Q: The target is glycine cleavage system H protein: MSIPTDRTYSETHEWLKVEGDVLTIGLTSYAVDQLTDVTFAEMQPVGTEIGAGDSIGEVESVKTSSDVYSPVGGEIIEVNDEVESSPEILNSDPFEAGWLVKIKISDQGSLGDAMDAEAYSASIA

The starting antibody Fv, numbered sequentially along each chain, is: VH: QVQLQESGPGLVKPSQTLSLTCTVSGYSSGEAGRWNWIRQHPGKGLEWIGYIHGSGYTRYNPSLKSRVTISRDTSKNQFSLKLSSVTAADTAVYYCARVKGGKSYWGQGTLVTVSS VL: DVVMTQSPLSLPVTLGQPASISCRSSQSLLLFGGPASLEWFQQRPGQSPRLLIYGVSNRFSGVPDRFSGSGSGTDFTLKISRVEAEDVGVYYCYQKFQYPATFGQGTKLEIK

Here is the predicted structure of the unmutated complex.
């Protein structure tokens, strides 16, 4: 899969799409490929307050379990229920249908340190 | 507040099946999460046995070589451990536990002795 | 299996002094360089384990701020800035990044 240019990327392989004061977070195809077949995902519920750098949930595959992190602090306002019911969406469509949470930003945290698509592509080459 | 309580026989004969139940209170049945069994051998540390997820998916420690079954009864808000063909090496304090992203609940533990 | 190795295994400390416990994993606990899925548990005498630290450095609810966690990759540390009498017990590091989930051997903290 190509690396989308409409968002930024963390060193922990979350993609980060900002629209106004709302951050959408998901995992990159690189992260998902390293996990292999995802067996389930479990995000913190809507209404959870998180701090910058906090885990927003967990993703588990056949061999591994990994936390998903937010660079920002704020409130989780949406969780993708389709991913919880059909976690294989993370393997097939991590950048679109595989979005995980939306956060209303209250603390910018490390968001400004995120990589653009070119920098991220170079980091995983 | 969430509480977990182990129950079952404290003495099991070699070659029989160890059977324990964890009763969960303060939590609605069917809530997602991983419900674990963990044991602590005398004078040793902790060993993860396996979990059952709220969806019914199970995962087991390979070292127990398919002797383990973890199951749940959602109508009673319980989950259970069966460990077959026990030996003295299975003597331990058995805990049920839930540990998830900043939440942690452990039972008090129950000693199971396998007496030859 | 990922082997978790703690040091020291026995830690006598004078009341009010700092304590430091090391945990080393046999493999990296990072997917790619972020915080690992590493946790620290405390087991007081005669009690069940309780969570102190999750995600390397996040204190669990109700854990005093004298407890802190740090590290990355394969090397992790639990620190207690000022040891109190209620801190006596055994401390375990724990990983669930790669199954089977595994614990360190435990570090027994005692007041000398």
């Amino acid at each position: 899969m190509s690396i989308p240019t409409d968002r930024t990327y963390s060193e922990t392989h979350e993609w980060l799409k900002v629209e106004g004061d709302v951050l959408t977070i998901g995992l990159t195809s690189y992260a998902v490929d390293q996990l292999t077949d995802v067996t389930f995902a479990e995000m913190q519920p809507v209404g959870t307050e998180i701090g910058a750098g906090d885990s927003i949930g967990e993703v588990e595959s056949v061999k591994t379990s990994s936390d998903v992190y937010s660079p920002v602090g704020g409130e989780i306002i949406e969780v993708n229920d389709e991913v919880e019911s059909s976690p294989e969406i993370l393997n097939s469509d991590p950048f679109e249908a595989g979005w995980l949470v939306k956060i209303k930003i209250s603390d910018q945290g490390s968001l400004g340190d995120a990589m653009d698509a070119e920098a991220y592509s170079a980091s995983i080459a | 507040q969430v509480q977990l309580q182990e129950s079952g026989p404290g003495l099991v004969k070699p070659s029989q099946t160890l059977s324990l139940t964890c009763t969960v209170s303060g939590y609605s049945s069917g809530e997602a999460g991983r419900w674990n069994w963990i044991r602590q051998h005398p004078g040793k540390g902790l060993e993860w046995i396996g979990y059952i997820h709220g969806s019914g998916y199970t995962r087991y420690n390979p070292s127990l070589k398919s002797r383990v079954t973890i199951s749940r009864d959602t109508s009673k808000n319980q989950f259970s451990l069966k460990l077959s063909s026990v030996t003295a090496a299975d003597t331990a304090v058995y805990y049920c536990a839930r540990v998830k992203g900043g939440k942690s609940y452990w039972g008090q533990g129950t000693l199971v002795t396998v007496s030859s | 299996d990922v082997v978790m190795t703690q040091s020291p295994l026995s830690l006598p400390v004078t009341l009010g002094q700092p304590a430091s416990i090391s945990c080393r994993s046999s493999q990296s606990l990072l997917l790619f360089g972020g915080p690992a899925s590493l946790e620290w548990f405390q087991q007081r005498p005669g009690q069940s384990p309780r969570l102190l630290i999750y995600g390397v450095s996040n204190r669990f609810s109700g854990v005093p701020d004298r407890f802190s966690g740090s590290g990355s990759g394969t090397d992790f540390t639990l620190k207690i800035s000022r040891v109190e009498a209620e801190d006596v017990g055994v401390y375990y590091c724990y990983q669930k990044f790669q199954y089977p989930a595994t614990f360190g051997q435990g570090t027994k903290l005692e007041i000398k």

A: All structures and binding effects here are computed, not measured, and may be mistaken.

Q: Would light F32A + F97V strengthen the predicted grip on the target?

A: No, it weakens it. Both mutations shrink aromatic side chains, in CDR-L1 and CDR-L3. Neither this mutant nor the starting design docks convincingly, so contacts cannot explain the difference.

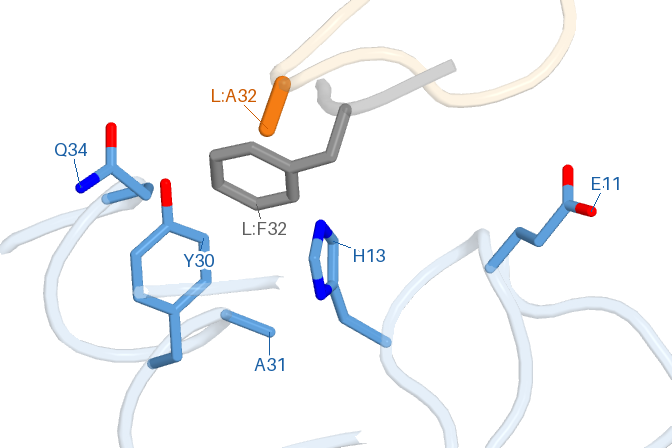
Light F32A near target His13, Ala31 and Gln34, with old side chains gray, new ones orange and target residues blue throughout the close-ups. The close-ups each come from a single predicted structure, whose polar contacts are dashed; a bond that most other predictions lack is treated as absent in the text.

Q: In which direction does heavy H53Y + light Y99F push predicted binding?

A: Upward, making this the working design. A credible binding mode appears: heavy Tyr53 in CDR-H2 lies against target Phe40, Glu42 and Glu60, hydrogen-bonding to the last. Light Phe99 in CDR-L3 makes a backbone-to-backbone hydrogen bond with target Lys63. Either mutation could be responsible.

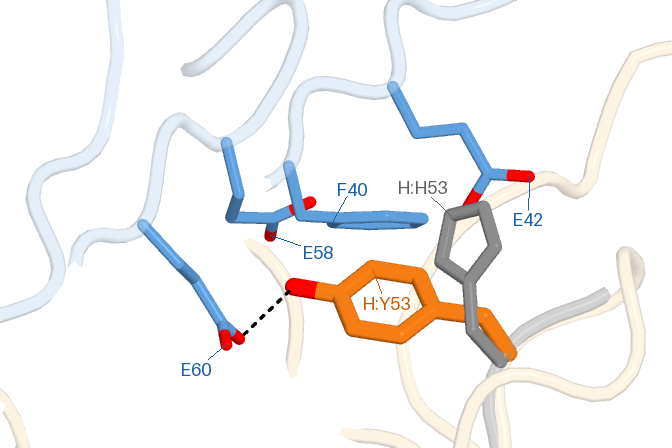
Heavy H53Y by target Phe40, Glu42 and Glu60, with the old binder superimposed on the new pose.

Q: Does heavy Y57A + light L31R tighten or loosen the modelled complex?

A: It loosens it. Alanine at heavy 57 in CDR-H2 gives up tyrosine's contact with target Phe40. In CDR-L1, light Leu31 touches target His13 and Gln34, whereas arginine reaches target Glu14, Ser66, Asp67 and Tyr69. Its salt bridge to Glu14 apparently cannot offset the losses, which include heavy Lys100's bridge to target Glu58.

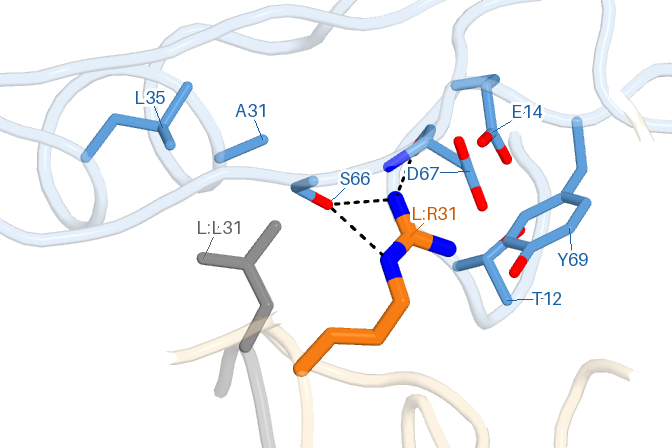
Light L31R among target Glu14, Ser66, Asp67 and Tyr69.

Q: Would heavy G101L + light S37Y strengthen the computed grip?

A: Yes, greatly, and both mutations join the working design. In CDR-H3, heavy Gly101 only grazes target Ser55; leucine bonds to it backbone to backbone and rests against target Gln44 and Asp54. Light 37 in CDR-L1 goes from no lasting contact to touching and hydrogen-bonding target Ser66. Heavy Lys103 also gains a salt bridge to target Asp54, while heavy Lys100 loses its bridge. The larger side chains probably fill vacant space, though their shares are unknown.

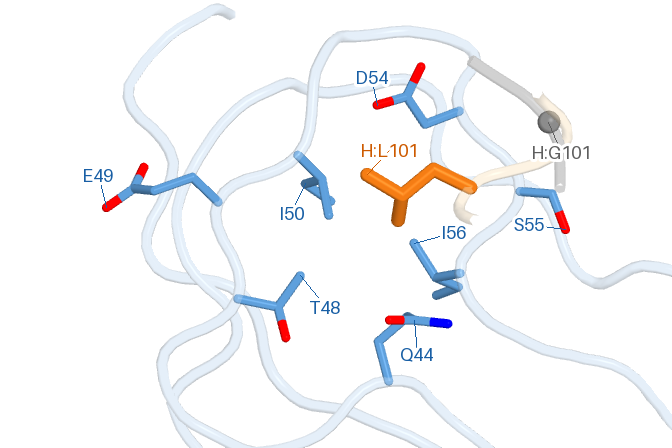
Heavy G101L beside target Gln44, Asp54 and Ser55.

Q: Which way does heavy Y51L + light L31Y move predicted binding?

A: Sharply downward, leaving no reliable pose. Leucine cannot supply the hydrogen bond that heavy Tyr51 in CDR-H2 gives target Glu60. Light Leu31 only brushes target Gln34, but tyrosine there may be too bulky.

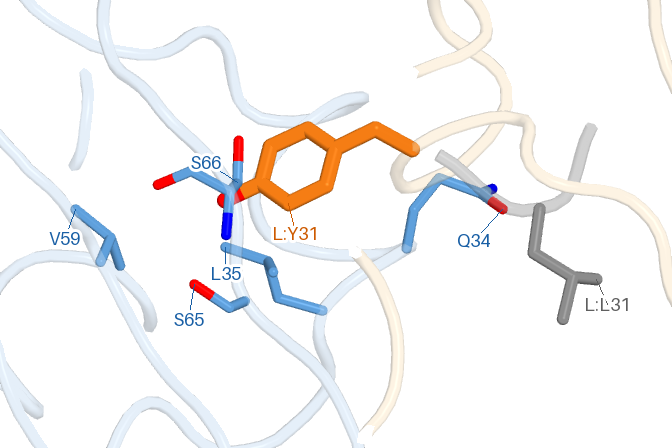
Light L31Y near target Gln34 and Leu35, with the mutant overlaid on the earlier pose.

Q: In the model, does heavy R34H + light K96A tighten or loosen the complex?

A: It loosens it severely, and the docking becomes uncertain. Heavy Arg34 in CDR-H1 hydrogen-bonds to target Ser65, which the shorter histidine may not reach. Light Lys96 in CDR-L3 just skims target Ser65 and Asp67. Together the mutations remove positive charge facing an acidic surface, a plausible cost.

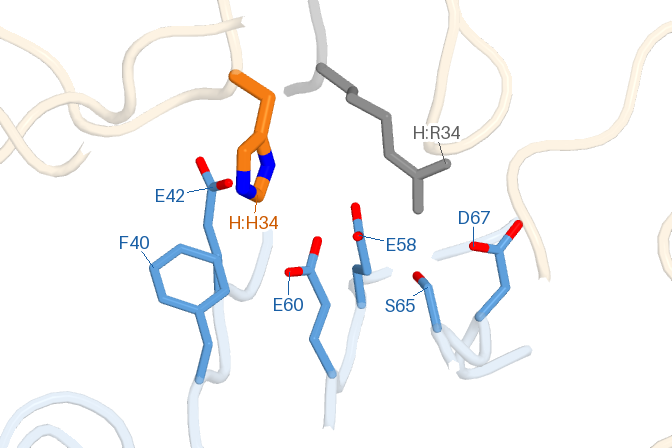
Heavy R34H near target Glu58, Glu60 and Ser65.

Q: Would light F97L be expected to strengthen the grip?

A: No, binding stays roughly where it is, and phenylalanine remains. Both side chains lie against target Thr64, and the backbone hydrogen bond to target Ser65 persists, so the ring seems dispensable.

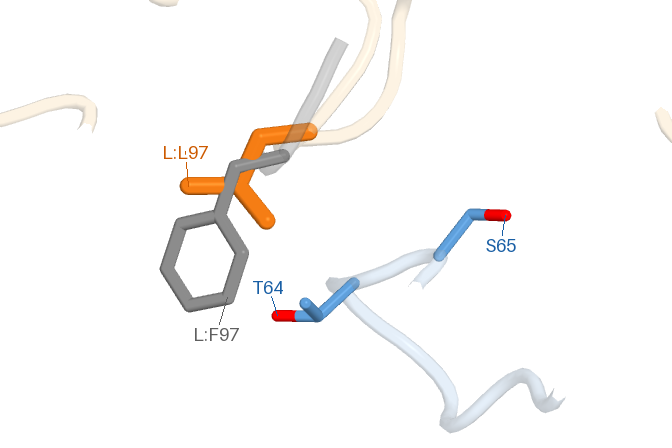
Light F97L beside target Thr64 and Ser65.

Q: In which direction does heavy Y57W + light G33Y push computed binding?

A: Far downward, with no trustworthy pose. Heavy Tyr57 already meets target Phe40, and light Gly33 in CDR-L1 sits at the edge of target His13. Either larger ring might crowd the interface, and replacing glycine could strain the loop.

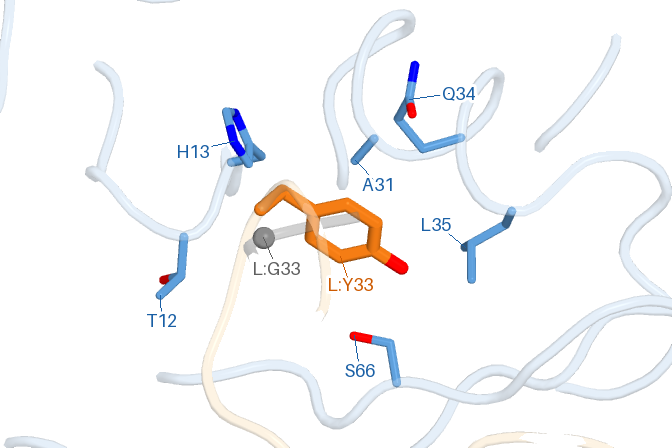
Light G33Y near target Thr12, His13 and Gln34.

Q: Is the modelled complex tighter or looser with heavy A32K + light F99R?

A: Looser. Heavy 32 in CDR-H1 trades contact with target Gln44 for contact with Glu42 and a salt bridge to Glu84. Light Phe99 covers target Glu60 and Lys63 through Ser65; arginine keeps less of that packing but pairs with Glu60 and bonds to the nearby target backbone. Meanwhile, heavy Ser55 and Arg59 lose hydrogen bonds to target Glu42 and Val62, respectively. The new polar contacts may merely displace existing ones.

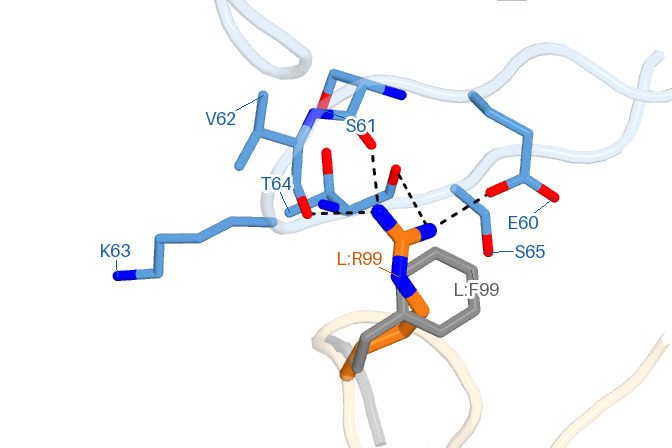
Light F99R along target Glu60 through Ser65.

Q: Would heavy S55H + light Y37R improve the predicted hold?

A: No, it weakens it greatly, and no dependable pose remains. Heavy Ser55 in CDR-H2 bonds through its backbone to target Glu42, where histidine may fit poorly. Arginine at light 37 removes the ring and hydroxyl that engage target Ser66.

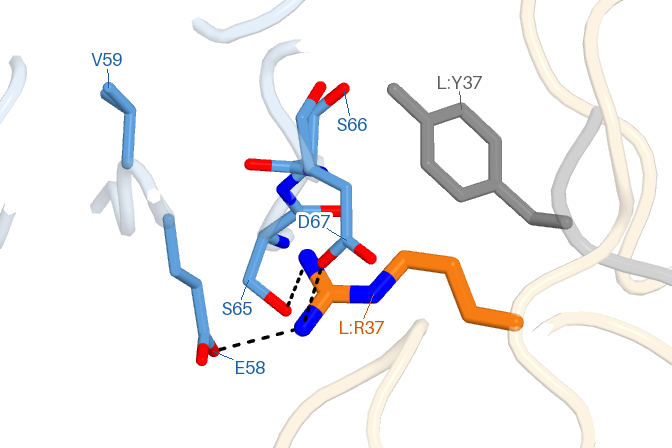
Light Y37R near target Ser65, Ser66 and Asp67.

Q: Where does heavy G102I send predicted binding?

A: Steeply downward, without a convincing pose. Heavy Gly102 in CDR-H3 makes only glancing contact with target Ser55 and Asp67. Since this mutation acts alone, the position likely needs glycine's small size or backbone freedom.

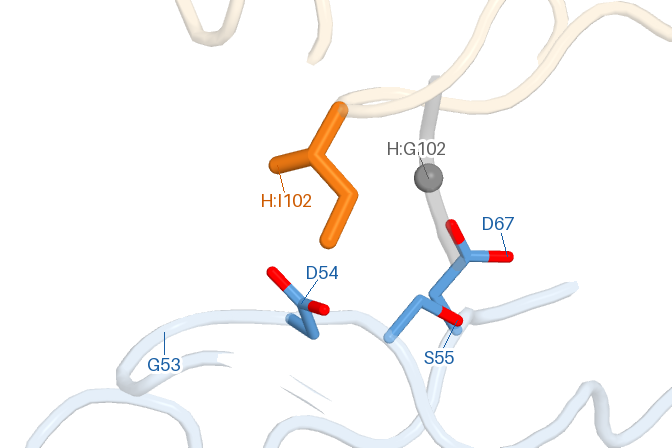
Heavy G102I near target Asp54, Ser55 and Asp67.

Q: Does heavy L101Y + light Y37L tighten or loosen the computed complex?

A: It loosens it drastically, leaving the pose unresolved. Tyrosine may be too large for heavy Leu101's place against target Gln44 and Asp54, and leucine at light 37 has no hydroxyl for target Ser66. Hydrophobic bulk alone seems insufficient at this pair of sites.

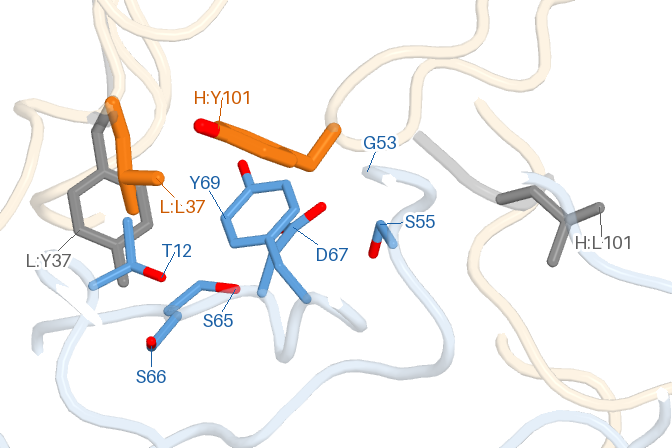
Heavy L101Y + light Y37L near target Ser55 and Ser66, with the mutant overlaid on the earlier pose.

Q: Would heavy K100N + light L31S strengthen the modelled grip?

A: No, it weakens it. Heavy 100 in CDR-H3 shifts from grazing target Gln44 to hydrogen-bonding target Glu58, which heavy Arg34 and Tyr53 also bond to. Light 31 still only brushes target Gln34. However, heavy Leu101 and Lys103 both let go of target Asp54, which may outweigh the gains.

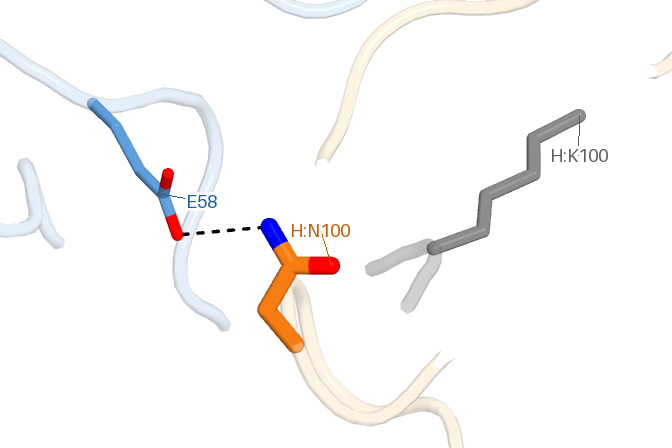
Heavy K100N by target Glu58, with the old binder superimposed on the new pose.

Q: In which direction does heavy K100R + G102D push predicted binding?

A: Far downward, and the docking is no longer reliable. Arginine keeps the charge of heavy Lys100, at the fringe of target Gln44. Aspartate replaces the sensitive heavy Gly102 and brings negative charge near target Asp54, making it the likelier cause, though this is not isolated.

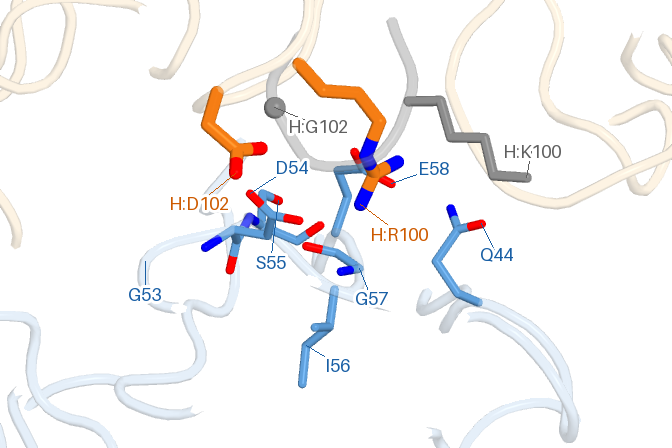
Heavy K100R + G102D near target Gln44, Asp54 and Glu58, with the mutant overlaid on the earlier pose.

Q: In the model, does heavy Y53F tighten or loosen the complex?

A: It loosens it substantially. The ring still touches target Phe40, Glu42, Glu58 and Glu60, but the hydrogen bond to Glu60 disappears. Heavy Ala32 and light Phe99 also lose packing, although heavy Arg34 gains a salt bridge to target Glu58. Only a hydroxyl is removed, so it probably anchors this region.

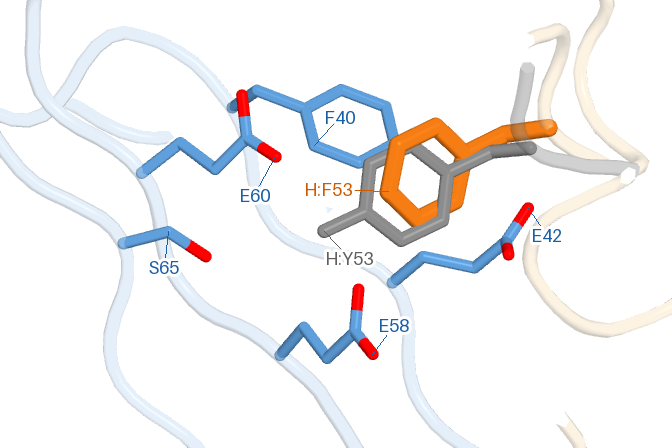
Heavy Y53F among target Phe40, Glu42, Glu58 and Glu60.

Q: Would heavy V99E strengthen the predicted grip?

A: Yes, and this mutant becomes the working design. Neither valine nor glutamate at this CDR-H3 position keeps contact with the target, so the contacts do not explain the gain. An effect on loop shape is one possibility.

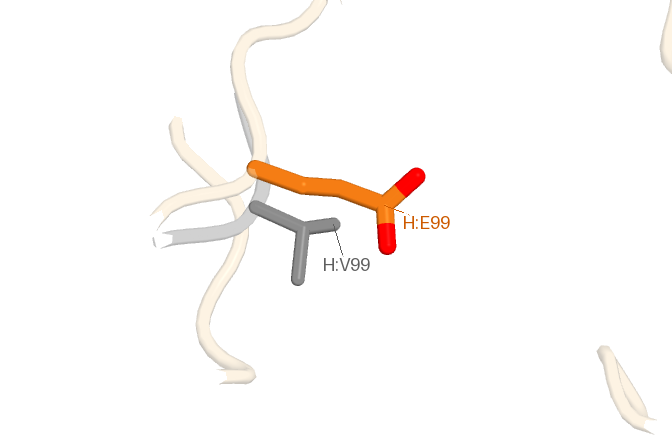
Heavy V99E, with no target residue close enough to draw.

Q: Which way does heavy K100N alone move computed binding?

A: Essentially nowhere, so lysine stays. Asparagine turns a marginal contact with target Gln44 into a hydrogen bond, and light Tyr37 gains one to target Asp67's backbone. Against that, heavy Ser55, heavy Leu101 and light Phe32 lose contacts. This hints that light L31S contributes to the earlier pair's decline, though the background now includes heavy V99E.

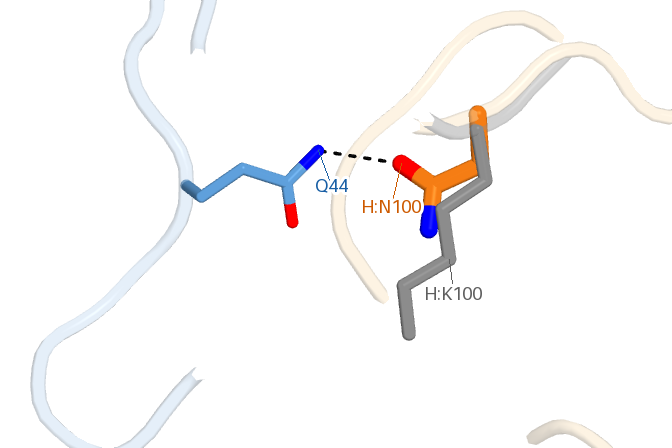
Heavy K100N beside target Gln44.

Q: Which design comes out best overall?

A: The one carrying heavy H53Y + V99E + G101L and light S37Y + Y99F, with a confidently modelled interface and far better predicted binding than the start: VH: QVQLQESGPGLVKPSQTLSLTCTVSGYSSGEAGRWNWIRQHPGKGLEWIGYIYGSGYTRYNPSLKSRVTISRDTSKNQFSLKLSSVTAADTAVYYCAREKLGKSYWGQGTLVTVSS VL: DVVMTQSPLSLPVTLGQPASISCRSSQSLLLFGGPAYLEWFQQRPGQSPRLLIYGVSNRFSGVPDRFSGSGSGTDFTLKISRVEAEDVGVYYCYQKFQFPATFGQGTKLEIK

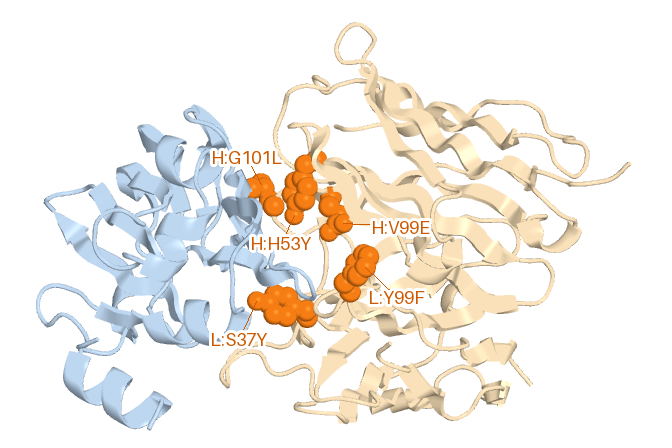
The whole final complex, with the target pale blue, the binder pale orange and side chains differing from the start as orange spheres.

Q: What does this target want from a binder?

A: The predictions favor hydrogen-bond donors and positive charge around target Glu60, supplied by heavy Arg34, Tyr51, Tyr53 and Arg59, with the clearest evidence for Tyr53's hydroxyl. Nearby, heavy Tyr57 lays a ring against target Phe40, and the small heavy Ser55 bonds to target Glu42.

In CDR-H3, they favor leucine at heavy 101 and lysine at 103 against target Asp54, glycine at 102, and glutamate over valine at 99. On the light chain, Phe32 covers target His13, Ala31, Gln34 and Leu35, while Tyr37 offers target Ser66 a hydroxyl. Light 97 and 99 pair with the target backbone at Ser65 and Lys63, and 97 accepts phenylalanine or leucine.

They disfavor replacing heavy Gly102 or removing heavy Tyr53's hydroxyl. Paired mutations also suggest, less firmly, avoiding extra bulk at snug sites and new salt bridges that come at the expense of existing contacts.